Side-chain changes in a minibinder designed against an acyl carrier protein

The target was an acyl carrier protein from Hyellaceae, with the sequence: MVSETVGNIVSNCLDIEPEHVTPTANLANDLGMDSLSWQELLITLEERFAIQISDEIAGTLVTVQELIERVVLIIQAKNKQSLQLQL

The starting design was a 64-residue minibinder, with the sequence: SIRELIKSIKELRENMPEMPKEEIREAFREMREVIEEYKEKNPRVAAVLFEELERIEDVVERRQ

Here is the predicted structure of the unmutated complex.
Amino acid sequence: MVSETVGNIVSNCLDIEPEHVTPTANLANDLGMDSLSWQELLITLEERFAIQISDEIAGTLVTVQELIERVVLIIQAKNKQSLQLQL
Amino acid sequence: SIRELIKSIKELRENMPEMPKEEIREAFREMREVIEEYKEKNPRVAAVLFEELERIEDVVERRQ
């Protein structure tokens, strides 16, 4: 599922145990996200889900839960747009 | 791919204390070429990557 996939991507980008990637975990303060790993994370998510995550949106995301929720919303918006183009 | 480049930069950062300076400089030249090609696609990511290479370069050039 999206949440499981996002969590796995986070753990791989940071080289940490998957069990540490909890919904309330702070990406920077709890998990050690730095600017290089952050860019790897964003690029990986964009490629995996075929979405774009703007800098403005990325700057608002603090916790793992916020990241997952935003990714879900962007995917849902993309799917709705794709369906409309098929009509 | 740019993701593979990011992983290579991370590996360079970890391994550079043990690497000869000339190997590090060669890696920099190759990495800068890839980042420059990518820059048109995403300037913000390219800027972050160039900044990281500058930090590594500063450490390397101060090494004896």

The site centred on a helical stretch of the target, where the nonpolar L36 and I43 lay among the polar S35, S37, Q39 and T44 and the acidic E40 and E47. The target's C13, D55 and loop residue D34 completed it. All structures and binding effects described here were computed, and none was measured.

The starting binder met this surface with helices 1 and 3. On helix 1, I2 lay against the target's I43, I9 against L36, and I6 across L36, Q39 and E40. The binder's K7 also rested on E40, while its R3, K10 and R13 formed salt bridges with the target's E47, E40 and D34, respectively. On helix 3, R44 paired with the target's D55, V45 met I43, V48 met S35 and Q39, and E52 met L36. At each step a script made changes to the working design, meaning the best design found up to that point.

Step 1. The changes K7R and I9V in helix 1, with V45A in helix 3, gave a better predicted binder. Where K7 had only rested against the target's E40, R7 added a salt bridge to it and a hydrogen bond to the backbone of the target's N12. V9 kept the contact with the target's L36, whereas A45 only grazed Q39 and I43. The binder's V48 and L49 also settled against L36. Arginine's ability to donate several hydrogen bonds may have helped, as may the fuller cover of L36, but the effects could not be separated. All three changes entered the working design.

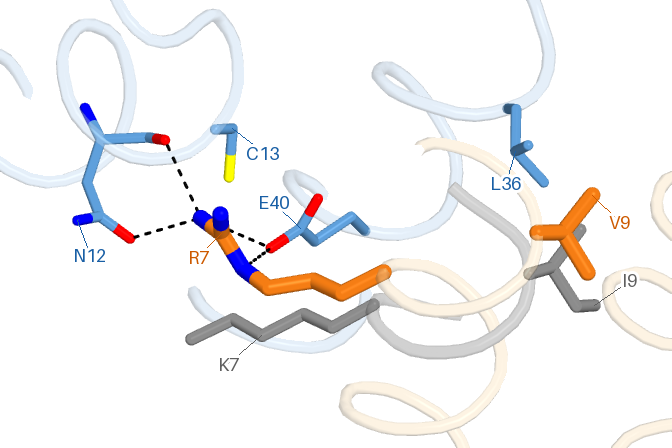
K7R and I9V near the target's N12, C13, L36 and E40, with old side chains in gray, new ones in orange and target residues in blue. The close-ups each come from a single predicted structure, whose polar contacts are dashed; some don't hold up in repeat predictions, and the text doesn't count them.

Step 2. With I6R, V9L and R13K, all in helix 1, computed binding went down sharply. I6 had spanned the target's L36, Q39 and E40, V9 had touched L36, and R13 had paired with D34. The variant could not be placed reliably on the target, so its contacts were unknown. Putting a charge at position 6, in the middle of the packed surface, was one plausible cause, and the working design stayed as it was.

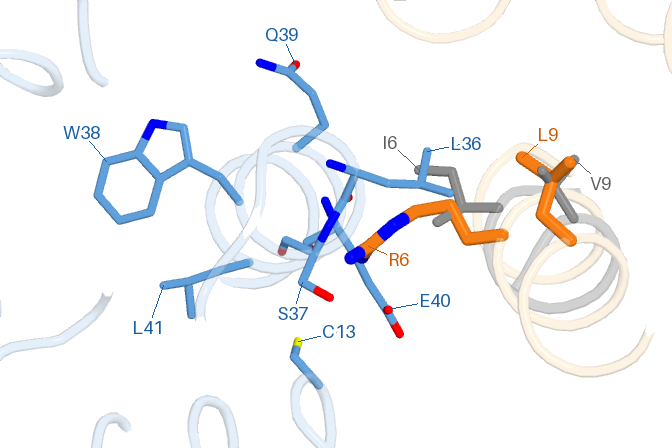
I6R and V9L laid onto the earlier design's pose, with the target's C13, L36, S37, W38, Q39, E40 and L41.

Step 3. R3K in helix 1 and R44T in helix 3 were together predicted to stabilize the complex. K3 did what arginine had done, lying along the target's I43 and T44 and pairing with E47. At binder position 44, threonine gave up the contact with the target's Q39 and exchanged the salt bridge to D55 for a hydrogen bond, while still resting on that residue. A short hydroxyl side chain may lose less freedom on binding than a long arginine, although neither change was tested alone. Both were carried forward.

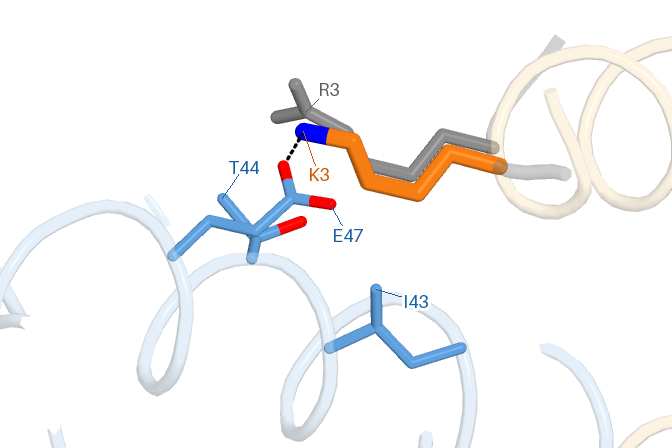
R3K beside the target's I43, T44 and E47.

Step 4. Combining R13F in helix 1 with L49I in helix 3 produced a much poorer predicted binder, which was set aside. No dependable model of the complex emerged. Phenylalanine could not replace the salt bridge from R13 to the target's D34, and isoleucine, which branches closer to the backbone than leucine, may have fitted less well against the target's L36.

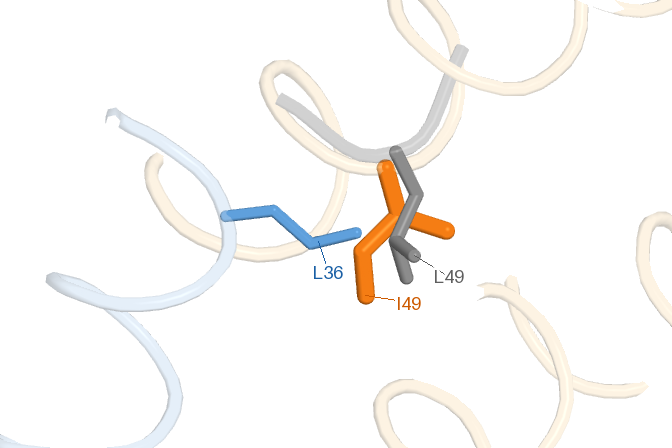
L49I beside the target's L36.

Step 5. When I35A and K41A were made in helix 2, computed binding went up. Neither position had a lasting contact with the target before or after, so the contacts did not explain the gain. Alanine favors helices, and an indirect effect on the binder's own fold was possible. Both alanines became part of the working design.

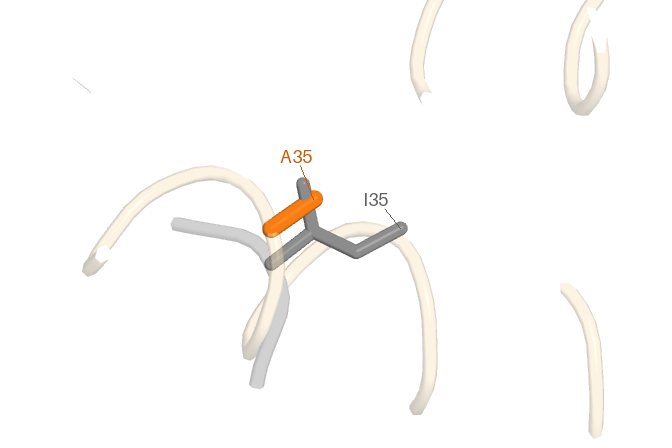
I35A in the binder, with no target residue near enough to be drawn.

Step 6. The single change A45F in helix 3 was predicted to destabilize the complex greatly. In the working design A45 lay against the target's Q39, and phenylalanine did the same. Elsewhere, however, the binder's K10, L49 and E52 all lost contact with the target's L36, while I2 gained packing against I43 and K10 against S37. The large ring appeared to shift the binder and partly uncover L36, suggesting that position 45 had little room to spare. Alanine was retained.

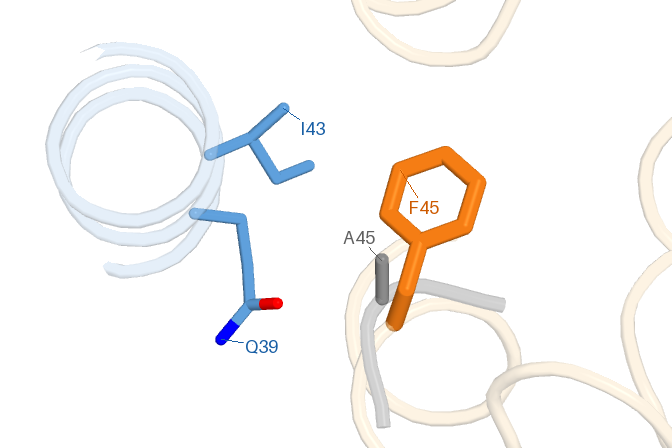
A45F with the target's Q39 and I43.

Step 7. V48W, also in helix 3, made the design a far poorer predicted binder. Valine had sat against the target's S35, L36 and Q39, whereas the tryptophan variant had no well-defined position on the target. This change was made alone, so the loss could be assigned to it, most likely because the indole ring was too large for the space that valine filled. It was not kept.

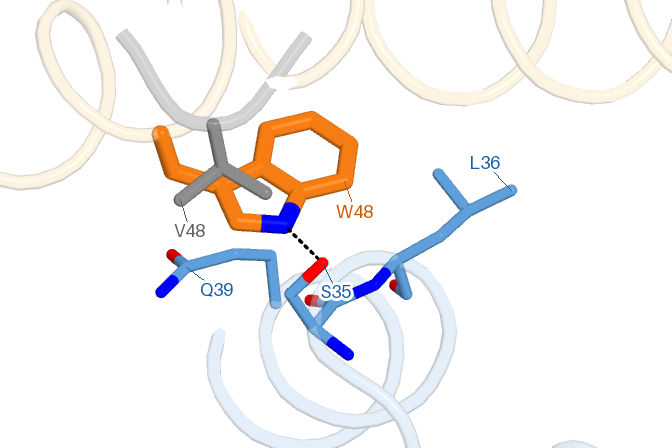
V48W with the target's S35, L36 and Q39.

Step 8. After V9I in helix 1 and L49K in helix 3, computed binding went down steeply, and the pair was discarded. Both original residues had lain against the target's L36, and the variant's placement was too uncertain to give new contacts. Isoleucine at position 9 had already touched L36 in the starting design, which made L49K the likelier cause. A charged amino group is a poor partner for a leucine side chain.

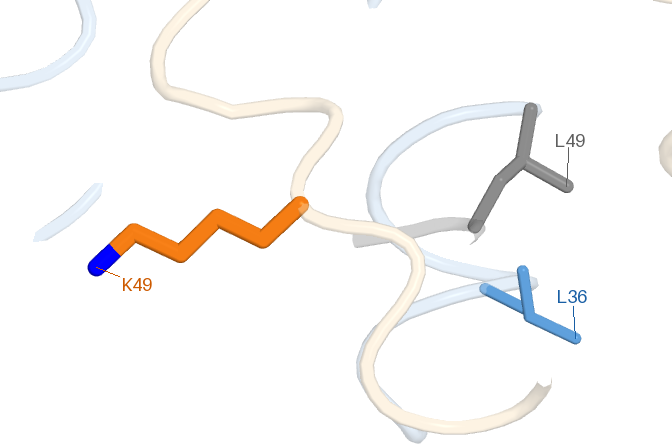
L49K laid onto the earlier design's pose, next to the target's L36.

Step 9. I6V in helix 1 and E22Q in helix 2 yielded a much poorer predicted binder. V6 still met the target's L36 and E40 but no longer reached Q39, and the binder's L49 came away from L36. Position 22 made no stable contact with the target in either form. The contacts therefore pointed to I6V, where removing just one carbon seemed to loosen the central packing, although an indirect effect of E22Q remained possible. Neither change was adopted.

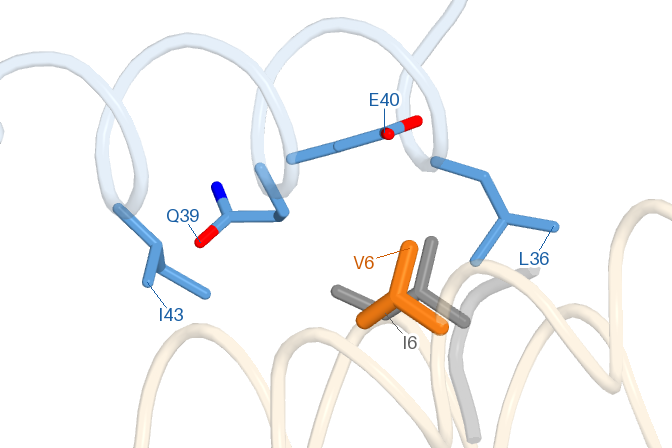
I6V among the target's L36, Q39, E40 and I43.

Step 10. I6Y in helix 1, together with N42Q in a loop, was predicted to destabilize the complex severely. The variant gave no trustworthy bound arrangement. N42 had only brushed the target's I43, whereas I6 had been fitted against L36, Q39 and E40, so crowding by the tyrosine ring was the more natural explanation. The working design was left unchanged.

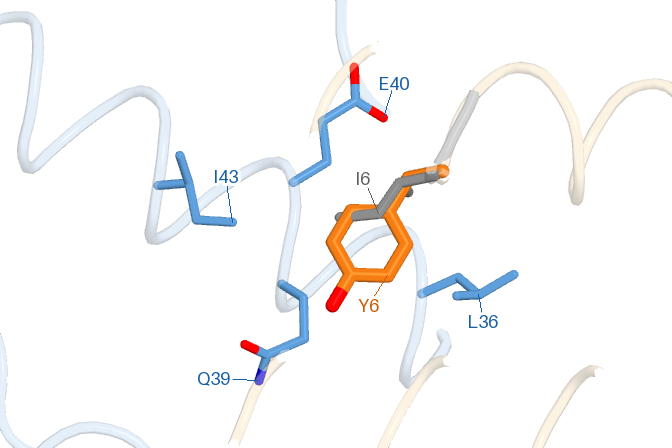
I6Y laid onto the earlier design's pose, with the target's L36, Q39, E40 and I43.

Step 11. With I2V and K10Q in helix 1, computed binding went down. Position 2 made only glancing contact with the target's I43 in both designs. Q10 stayed against the target's L36 but lacked lysine's salt bridge to E40 and its hydrogen bonds to S37 and the backbone of C13. The binder's K3 and A45 also lost their contacts with T44 and Q39, respectively. The decline probably reflected the loss of the charged amino group that had tied those polar partners together, and the changes were dropped.

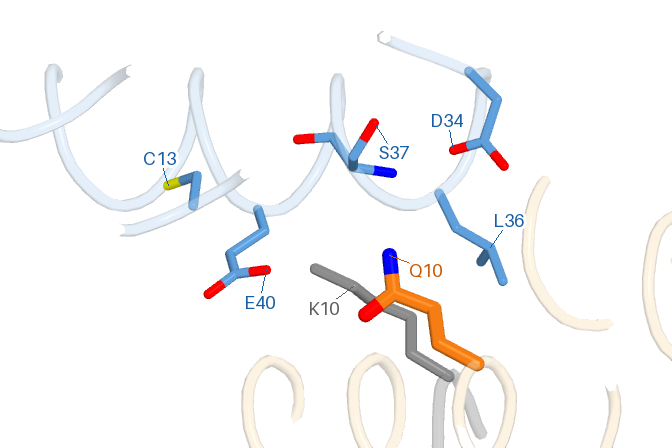
K10Q with the target's C13, D34, L36, S37 and E40.

Step 12. The helix 1 changes K3A and V9A gave a far poorer predicted binder. A3 still touched the target's I43 but reached neither T44 nor E47, and A9 scarcely met L36. The binder's R7 regained a hydrogen bond to the backbone of the target's N12, which evidently did not compensate. Shortening both side chains probably removed too much packing, though the share of each was unclear. Neither was carried forward.

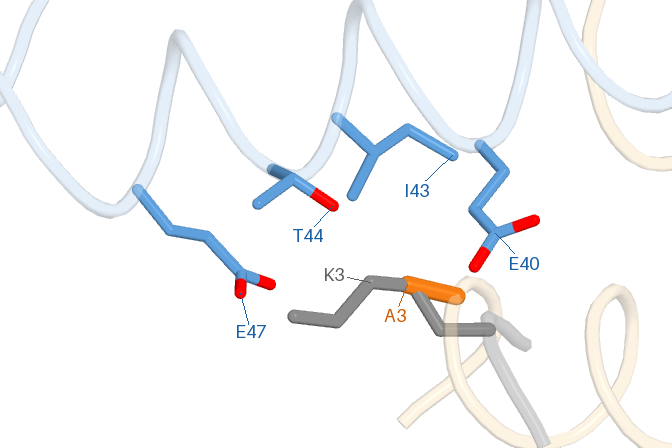
K3A with the target's E40, I43, T44 and E47.

Step 13. K3T and I6N, again in helix 1, were predicted to destabilize the complex strongly and were not retained. The binding geometry could not be resolved. Threonine has less reach than the lysine that had lain along the target's I43 and T44. Asparagine, although close to isoleucine in size, would place a polar amide against the target's L36, where shedding its water might be costly.

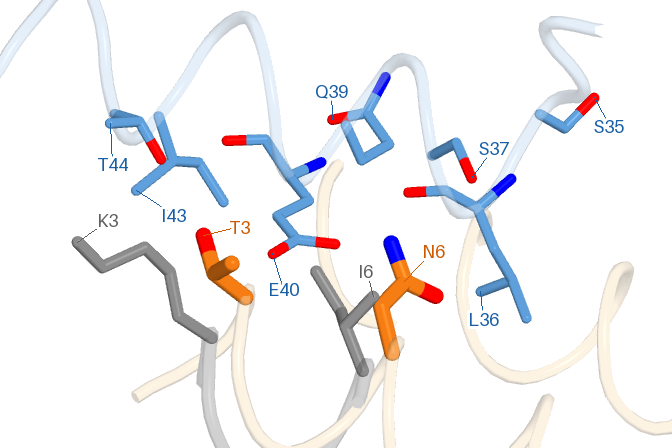
I6N and K3T laid onto the earlier design's pose, with the target's S35, L36, S37, Q39, E40, I43 and T44.

Step 14. On combining K3W and R13Y in helix 1 with V48H in helix 3, computed binding went down by a wide margin. No reliable contacts could be read from the variant. Tyrosine lacked the charge that had paired R13 with the target's D34, histidine put a ring where valine had fitted beside the target's L36, and tryptophan added bulk near I43. Any of these could have contributed, and all were rejected.

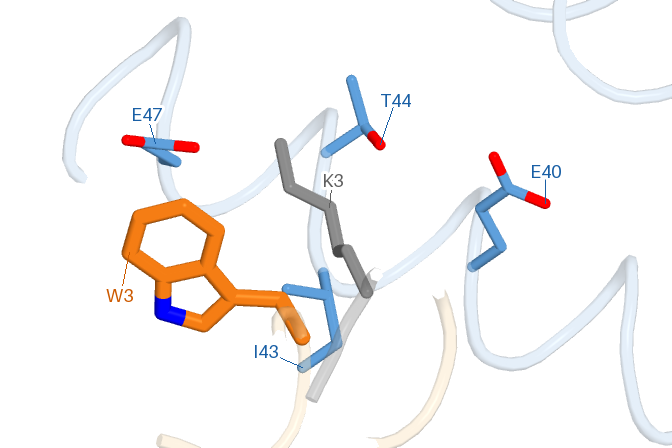
K3W with the target's E40, I43, T44 and E47.

Step 15. The design carrying K10R in helix 1 and E52A in helix 3 was a much poorer predicted binder. Its position on the target was uncertain. Arginine preserved the charge, but its broad guanidinium group may not have fitted where lysine met the target's C13, S37 and E40. Alanine may also have been too short to replace E52 against the target's L36. The working design kept both original residues.

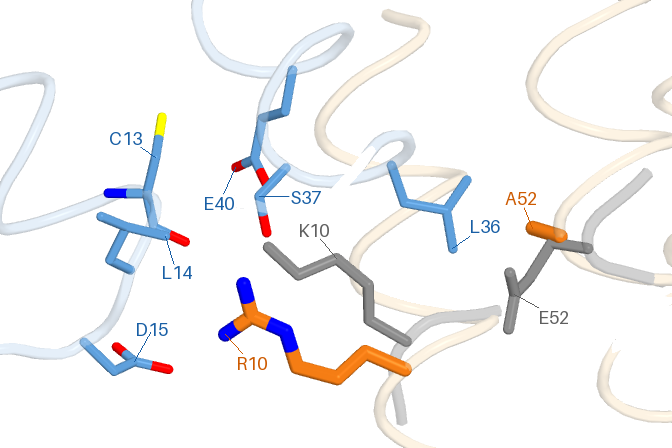
K10R and E52A laid onto the earlier design's pose, with the target's C13, L14, D15, L36, S37 and E40.

Step 16. K3L, made alone in helix 1, was predicted to stabilize the complex. Leucine gave up the salt bridge to the target's E47 and the contact with T44, and lay against E40 and I43. The binder's I2 also closed onto I43. The salt bridge was thus dispensable in the prediction, and better nonpolar cover of I43 seemed to outweigh its loss. The change was accepted.

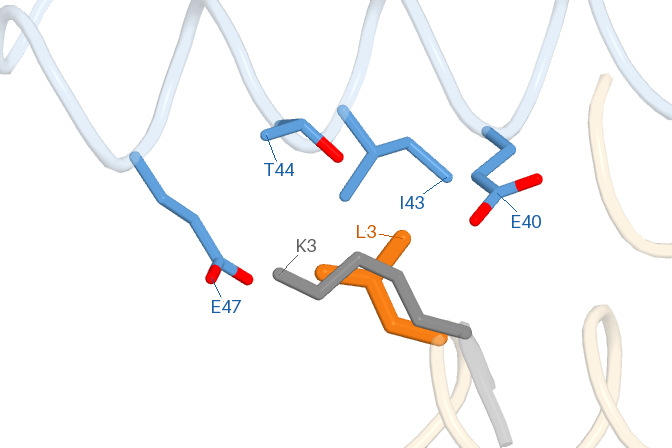
K3L with the target's E40, I43, T44 and E47.

The design from step 16 was the best overall and a far better predicted binder than the starting design, with a confidently modelled interface. Relative to the start it carried R3L, K7R, I9V, I35A, K41A, R44T and V45A.

Its sequence was: SILELIRSVKELRENMPEMPKEEIREAFREMREVAEEYKEANPTAAAVLFEELERIEDVVERRQ

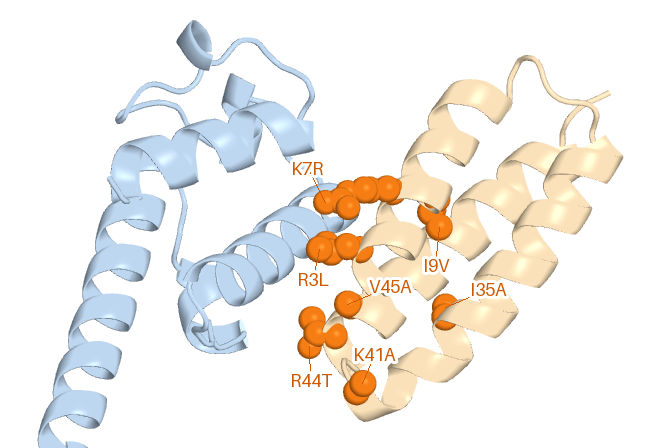
The whole final complex, with the target in pale blue, the binder in pale orange and the side chains that differ from the start as orange spheres.

Taken together, the predictions favored a binder that covered the target's L36 and I43 with closely fitting aliphatic side chains. The binder's I6, V9, V48 and L49 surrounded L36, its I2 and L3 covered I43, and the small A45 sat against the target's Q39. Around this core, the favored design paired R7 and K10 with the target's E40 and R13 with D34, while K10 made a hydrogen bond to the backbone of C13 and the binder's T44 made one to D55. At binder position 3, leucine was preferred to lysine despite the nearby acid.

The clearest features to avoid were large aromatic residues at binder positions 45 and 48, each of which sharply lowered predicted binding on its own. Every variant that replaced the binder's I6, K10, R13 or L49 also fared worse, even with similar residues, although those changes always came with others. The predictions therefore favored keeping isoleucine at 6, lysine at 10, arginine at 13 and leucine at 49.